# Side-chain swaps in a nanobody against an Asp23/Gls24 family protein

The surface this nanobody covers is mostly helical. Arginines sit at one end of a helix, small alanines leave a flat patch further along, and a short loop leads into an adjoining strand. It belongs to an Asp23/Gls24 family envelope stress response protein from Pseudonocardiaceae.

Target sequence: MTTALPALVDRGRTTVADRVVSRVAQAAAAEDQDVVSAKTNARVNGTTTALEVRVGLRYPAPVGTATERLRGHLIERVEHLTGMSVSQVDISVTALTTDRKEHRRVQ

Starting nanobody (VHH, 117 residues): EVQLVESGGGLVQPGRSLTLSCAASGSISANYFMGWYRQAPGKQRELVAAIDDDGTAYADSVKGRFTISRDNAKNSIYLQMNSLRPEDTALYYCARDVGDEEEDYYWGQGTQVTVSS

The two are predicted to dock like this:
């Protein structure tokens, strides 16, 4: 159920819904180990949302595989966290970091 | 650079409460989205709660039990965890959001929360 969004935003619902979903997507991108940076935008329309994501990936991540994994992950996590249907995820890879992820830690 | 230091974890019985703290070095003023993530053994890291100037967000699994808050004067965020369950057992990380620069995600070492009889 989509209880988090109503509790999060009561005023300026349309504008705040876009920002909230975008921030949820940005936080969800951080769950992916190959993602070292991300900037997201969301457009909310009723109960659906479209995502536009620009990401920096850890080199030598296989870009095609990494972006498809991220797409599926974002759809699943954003739907879970917001209760919305994700209709589209456009991913642009804007950087490949040739060094390993800073503080890629603990395993 | 930004450093994050988590504290407040421990071993507690089911149904009890804990408060996690995360102190950030550097500015956490406007435009920063901060959150708590957790990772249980053998599982992927997952977002638990997040906060910014516009509000908060929670994973369904913790909604109604966990509360995230921020104290800008102390450059800190907190996670109040009530009604803890064994499924909440994990290493809890504080993280700061993506900015406009490379390596925008910053992570601490984490604080262990173990919920067991």
């Amino acid at each position: 159920m989509t209880t988090a969004l109503p509790a999060l935003v009561d005023r300026g619902r349309t504008t705040v819904a876009d920002r909230v979903v975008s921030r949820v997507a940005q936080a969800a991108a951080a769950e992916d180990q190959d993602v070292v940076s991300a900037k997201t935008n969301a457009r909310v329309n009723g109960t659906t949302t479209a995502l536009e994501v620009r990401v920096g990936l850890r080199y030598p991540a296989p870009v095609g595989t990494a972006t498809e994994r991220l797409r599926g992950h974002l759809i699943e996590r954003v739907e879970h966290l917001t209760g919305m249907s994700v209709s589209q995820v456009d991913i642009s890879v804007t950087a490949l970091t040739t060094d390993r992820k800073e503080h890629r830690r603990v395993q | 650079e930004v450093q994050l230091v988590e504290s407040g974890g421990g071993l507690v019985q089911p149904g009890r409460s804990l408060t996690l703290s995360c102190a950030a070095s550097g500015s956490i003023s406007a435009n920063y989205f901060m959150g708590w993530y957790r990772q249980a053994p053998g599982k992927q890291r997952e977002l638990v709660a997040a906060i910014d100037d516009d509000g908060t967000a929670y994973a369904d699994s913790v909604k109604g039990r966990f509360t995230i808050s921020r104290d800008n004067a102390k450059n800190s965020i907190y996670l109040q965890m009530n009604s803890l369950r064994p499924e909440d057992t994990a290493l809890y990380y504080c993280a700061r959001d993506v900015g406009d620069e490379e390596e925008d995600y910053y992570w601490g070492q984490g604080t262990q929360v173990t919920v067991s009889s």

All structures and binding effects here are computed by a prediction model, and none is measured in a laboratory. Numbering runs sequentially along each chain and follows no antibody scheme.

At the start, the binder's framework residues Y37, R45, L47 and W107 gather around target A27, A30 and E31. Among its binding loops, CDR1 lays F33 against target R23 and A27, CDR2 faces the arginines, and CDR3 reaches toward the strand. Each trial makes one swap in the working design, meaning the best design so far.

## Trial 1: T56D

T56D is predicted to make the nanobody a looser binder than the starting design. Binder T56, in CDR2, has no lasting contact with the target, and with aspartate there the complex cannot be placed reliably. The swap adds a charge beside an already acidic stretch of the loop, which might disturb it, but no lost contact explains the result. T56 stays.

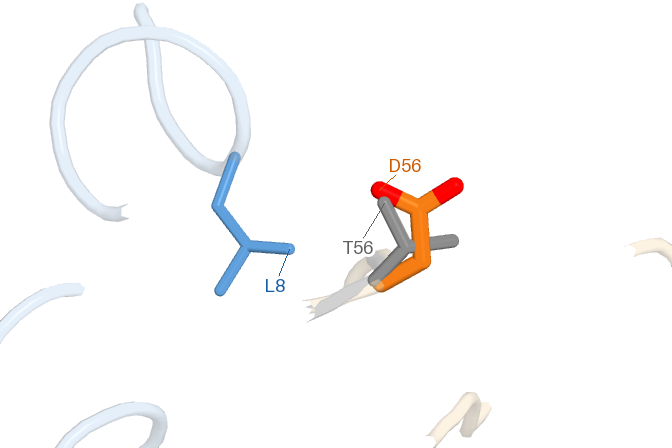
T56D overlaid on the earlier pose near target L8, with the old side chain in gray, the new one in orange and the target in blue. Each close-up shows one of several predicted models, with close polar atoms joined by dashes; the text counts only contacts that most of the models share.

## Trial 2: V98K

I'd call V98K about neutral for predicted binding. Neither valine nor lysine at this CDR3 position holds a steady contact with the target. The binder shifts and its G99 backbone gains a hydrogen bond to target K39, with no clear net benefit. The working design keeps V98.

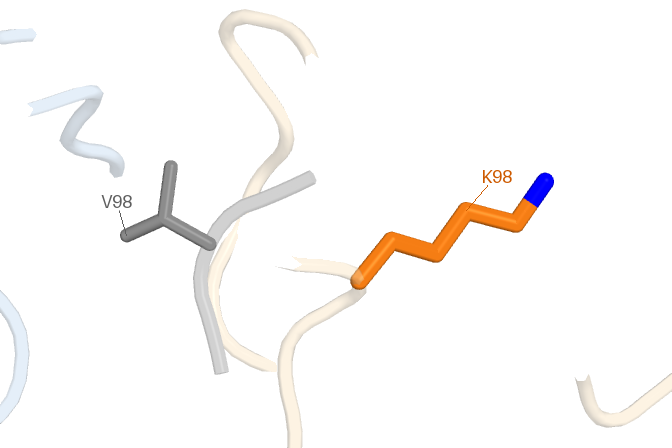
V98K, with the old binder overlaid on the new pose and no target residue near enough to draw.

## Trial 3: D100Y

Introduced into this binder, D100Y is a predicted setback for binding. Binder D100, in CDR3, only grazes target K39, and the tyrosine variant has no dependable docked position. Losing a loose attraction to the lysine or having to fit a bulky ring could be responsible, though so faint a contact is thin evidence. D100 stays.

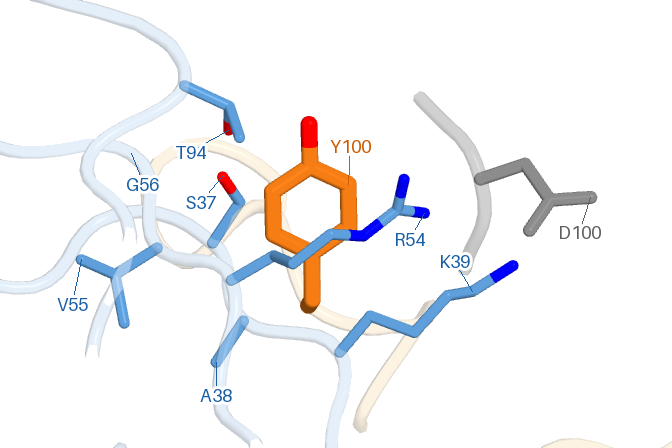
D100Y overlaid on the earlier pose, with target S37, A38, K39 and R54 among the residues drawn.

## Trial 4: D54A

D54A, placed in the working design, seems unfavorable to modelled binding. Binder D54, in CDR2, forms a salt bridge with target R19. Alanine has no charge to pair with the arginine, which probably explains why the variant's placement becomes uncertain. The swap is dropped.

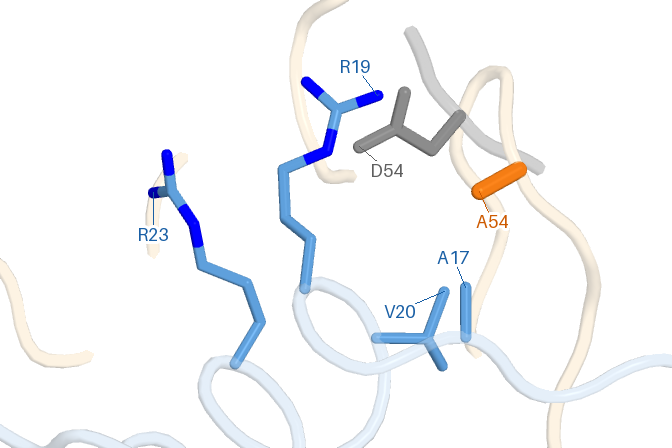
D54A with target A17, R19, V20 and R23.

## Trial 5: D97S

The D97S variant is expected to lose affinity for the target. Binder D97, near the start of CDR3, just brushes target Q26, and with serine no convincing complex emerges. The smaller side chain may fill this space less well, but the contacts say little. The working design is unchanged.

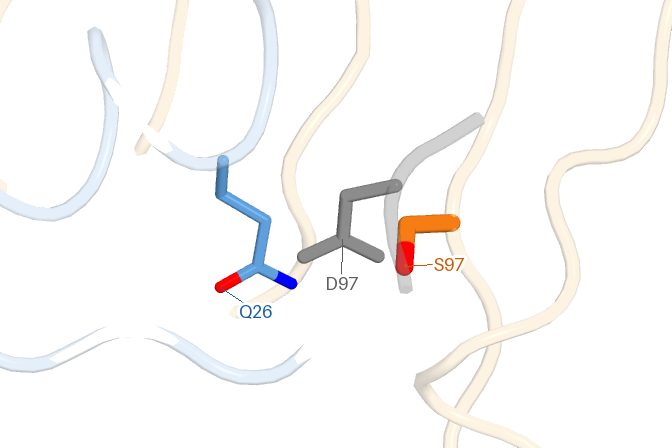
D97S overlaid on the earlier pose beside target Q26.

## Trial 6: N31D

My reading of the prediction is that N31D strengthens binding greatly. This CDR1 position has no steady target contact before or after the swap, but the binder settles differently. Its Y32 now rests against target R23 and Q26, while its F33 gives up packing against R23 and gains Q26.

The benefit therefore looks indirect, perhaps through a change in loop shape or a longer-range pull toward the target's arginines. Extra negative charge is not enough in itself, given T56D. N31D enters the working design.

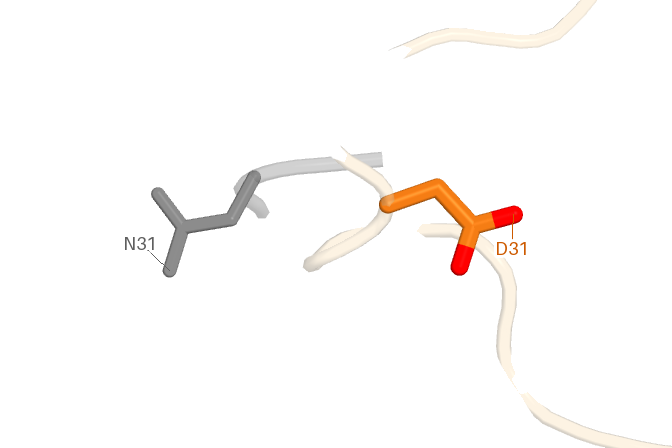
N31D, with the old binder overlaid on the new pose and no target residue within drawing range.

## Trial 7: Y105N

Y105N likely makes a far looser binder than the working design, according to the prediction. Binder Y105, in CDR3, hydrogen-bonds to the backbone of target Q26 and lies against Q26, A30, V36, S37 and A38, spanning helix and strand. With asparagine, no reliable binding mode appears. A short amide presumably cannot cover the surface that the ring does. Y105 stays.

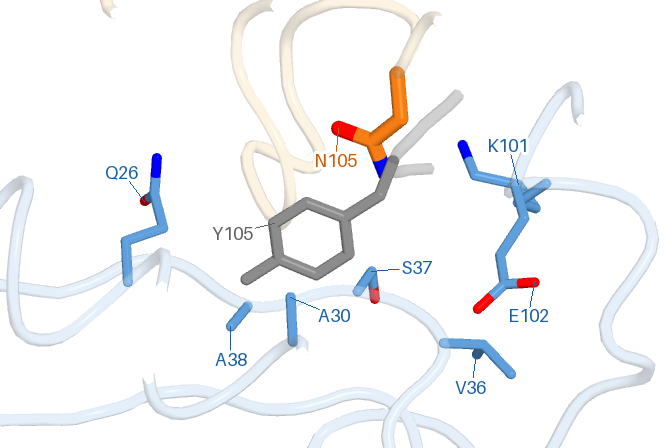
Y105N with target Q26, A30, V36, S37, A38, K101 and E102.

## Trial 8: Y105E

I'd call Y105E a heavy loser for predicted binding. The tyrosine's packing between target helix and strand, along with its bond to the Q26 backbone, gives way to an unresolved complex. Charged glutamate cannot donate a hydrogen bond as the hydroxyl can, and burying it beside target A30 and V36 is probably costly. The swap is dropped.

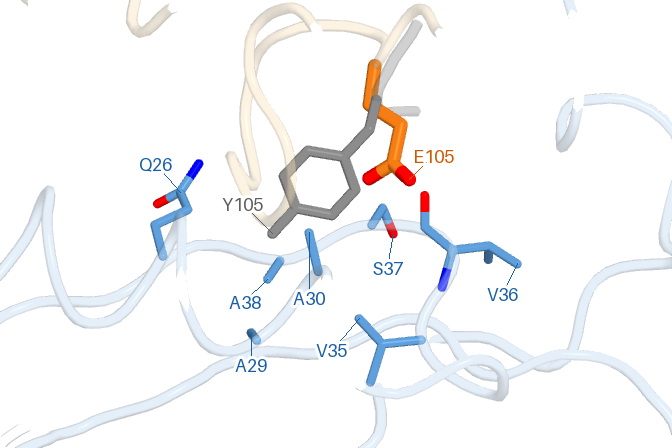
Y105E overlaid on the earlier pose, with target Q26, A29, A30 and V35 through A38.

## Trial 9: E101R

In the working design, E101R is a large setback for computed binding. Binder E101, in CDR3, makes a salt bridge with target R54, and the arginine variant finds no well-defined position on the target. The likely cause is charge reversal, which turns an attractive pair into two repelling arginines. E101 stays.

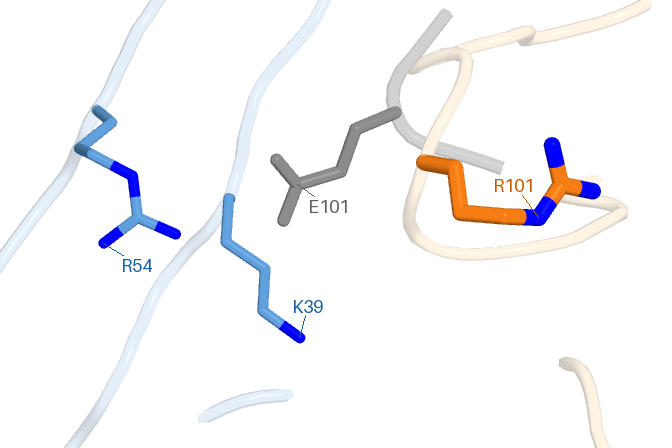
E101R overlaid on the earlier pose beside target K39 and R54.

## Trial 10: D54G

It seems that D54G is strongly unfavorable to predicted binding. In the current working design, binder D54 forms salt bridges with both target R19 and R23, and with glycine the docking is uncertain. Glycine may loosen the loop, but the missing carboxylate is the simpler explanation because it also fits D54A. The aspartate is kept.

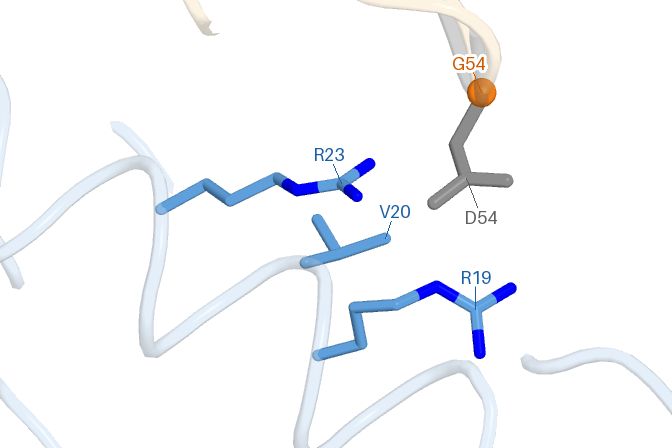
D54G overlaid on the earlier pose, with target R19, V20 and R23.

## Trial 11: Y105Q

The Y105Q variant is predicted to lose much of its affinity. Where tyrosine lies across target Q26, A30 and the strand, glutamine yields no trustworthy arrangement. It is uncharged and longer than asparagine, so neither charge nor a very short side chain accounts for all the losses here. What they share is the missing phenol group, though they do not separate the ring's role from the hydroxyl's. Y105 stays.

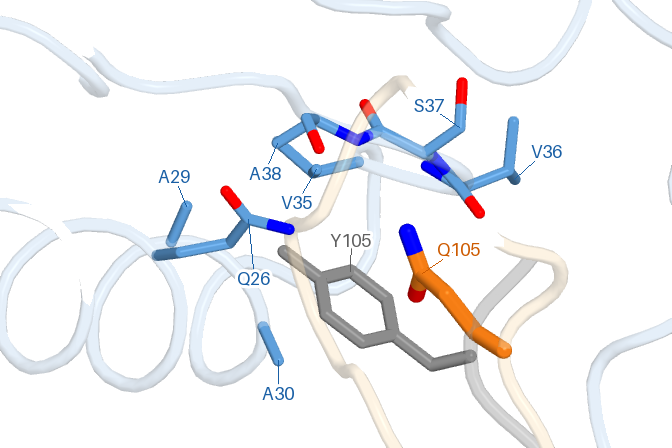
Y105Q overlaid on the earlier pose, with target Q26, A29, A30 and V35 through A38.

## Trial 12: Y106Q

Going by the prediction, my guess is that Y106Q strengthens binding. Neither side chain at this CDR3 position keeps hold of the target, and the gains appear elsewhere. Binder Q44 forms a hydrogen bond to the backbone of target E31, and the backbone of binder E101 forms one to target S37. Removing the ring may let the loop and framework sit more comfortably, although the contacts do not show how. Y106Q joins N31D in the working design.

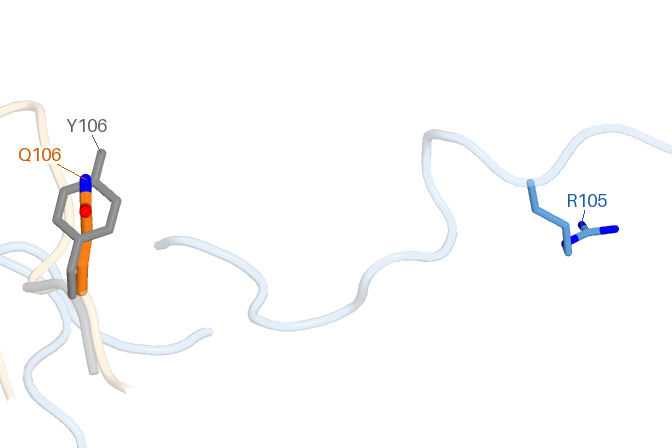
Y106Q with target R105.

## Trial 13: D54Q

D54Q likely leaves the nanobody a much looser binder than the working design, as modelled. The salt bridges from binder D54 to target R19 and R23 disappear, the binder moves, and glutamine finds no stable partner. An amide can hydrogen-bond but carries no charge. Together with alanine and glycine, this suggests that the position needs a negative charge. D54 stays.

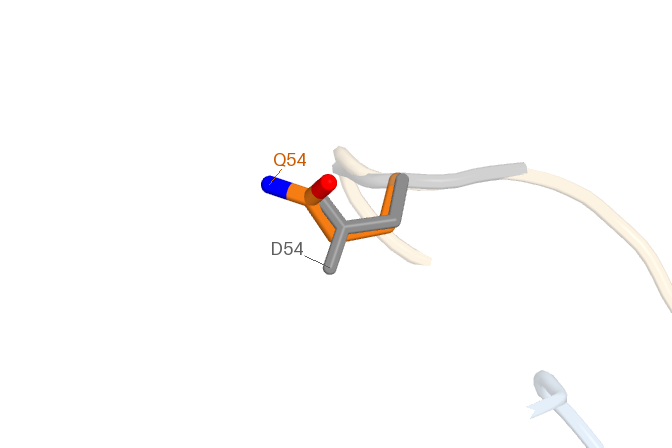
D54Q, with the old binder overlaid on the new pose and no target residue close enough to show.

## Trial 14: D52E

I'd call D52E a loser by a wide margin in computed binding. Binder D52, in CDR2, both packs against target R23 and forms a salt bridge with it, whereas the glutamate variant cannot be placed with any certainty. The charge is the same, so geometry is the probable cause: one extra methylene may push the carboxylate out of line with the arginine. D52 stays.

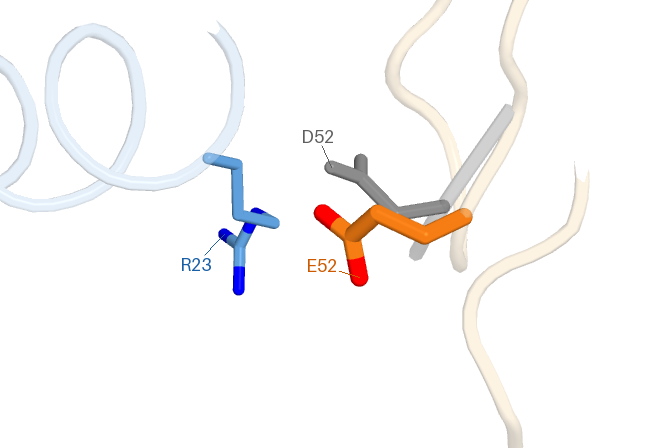
D52E overlaid on the earlier pose beside target R23.

## Trial 15: D97L

Introduced into the working design, D97L is a predicted improvement for binding. By now, binder D97 hydrogen-bonds to target Q26 and packs against it. L97 instead has a backbone hydrogen bond with Q26 and rests on target A27. As the binder shifts, its F33 regains target R23 and its Q39 bonds to target Q33. Binder Y32 leaves R23 and Q26, and binder D52 loses its packing against R23 while keeping the salt bridge.

Leucine's nonpolar bulk plausibly suits the alanine's methyl group. That reading also fits D97S, which removes the charge in an earlier background but offers little packing in return. D97L is carried forward.

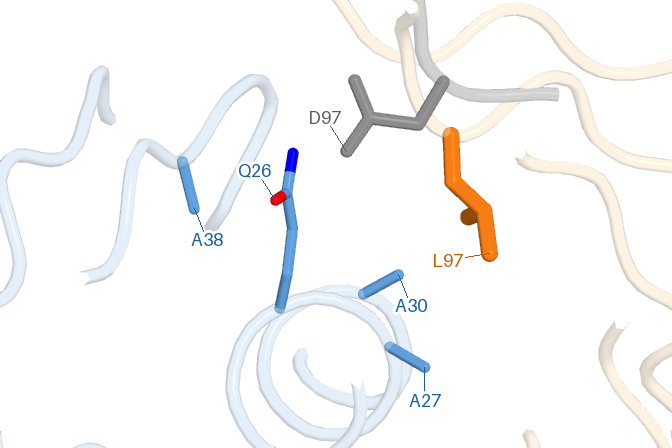
D97L with target Q26, A27, A30 and A38.

## Trial 16: V98Y

V98Y appears highly unfavorable to modelled binding. Binder V98 now skims target R23 and Q26, while tyrosine makes no lasting contact. The binder is displaced, and its neighboring L97 loses the backbone hydrogen bond with target Q26. Since flexible lysine is tolerated here in the starting design, the trouble may be the ring's rigid bulk, though the backgrounds differ. V98 stays.

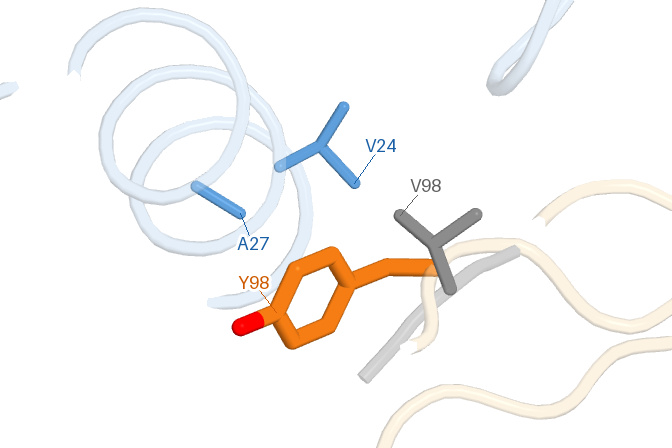
V98Y, with the old binder overlaid on the new pose near target V24 and A27.

## The final design: N31D+D97L+Y106Q

The best design of the series is N31D+D97L+Y106Q. Its predicted binding is far better than that of the start, and its interface is modelled with confidence.

Final sequence: EVQLVESGGGLVQPGRSLTLSCAASGSISADYFMGWYRQAPGKQRELVAAIDDDGTAYADSVKGRFTISRDNAKNSIYLQMNSLRPEDTALYYCARLVGDEEEDYQWGQGTQVTVSS

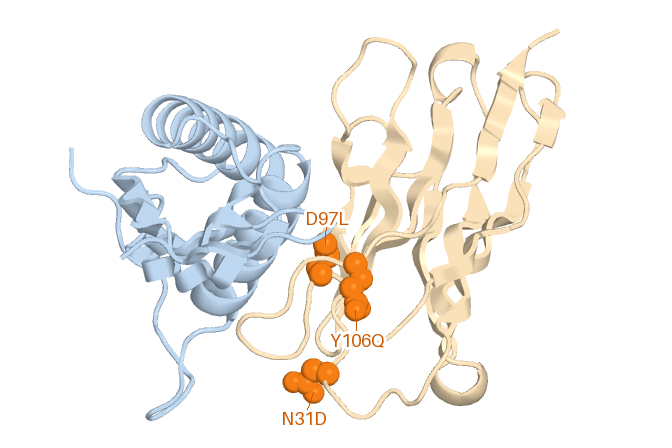
The whole final complex, with the target in pale blue, the binder in pale orange and the side chains of N31D+D97L+Y106Q as orange spheres.

## What this target wants from a binder

At the basic end of the helix, the predictions favor short acidic side chains, with binder D52 paired to target R23 and binder D54 to target R19. Further along they favor nonpolar and aromatic surface. Binder L97 covers target A27, and binder Y105 spans helix and strand, hydrogen-bonding to the backbone of target Q26 and pairing backbone to backbone with target V36.

Around these, binder F33 lies against target R23 and Q26, binder D104 meets target V36, and binder Q39 bonds to target Q33. The binder's Y37, R45, L47 and W107 cover target A27, A30 and E31. No swap tests these supporting positions, so their roles rest on the modelled contacts alone. Away from direct contact, the predictions prefer aspartate at binder position 31 and glutamine at 106, apparently for their effect on how other residues meet the target.

The predictions disfavor removing the charge of binder D54, lengthening D52, trading Y105 for a smaller polar or acidic residue, and shrinking position 97 to serine. They also argue against tyrosine at 98 or 100 and aspartate at 56. Arginine at binder position 101 is disfavored too, although the salt bridge from E101 to target R54 is not among the final design's steady contacts.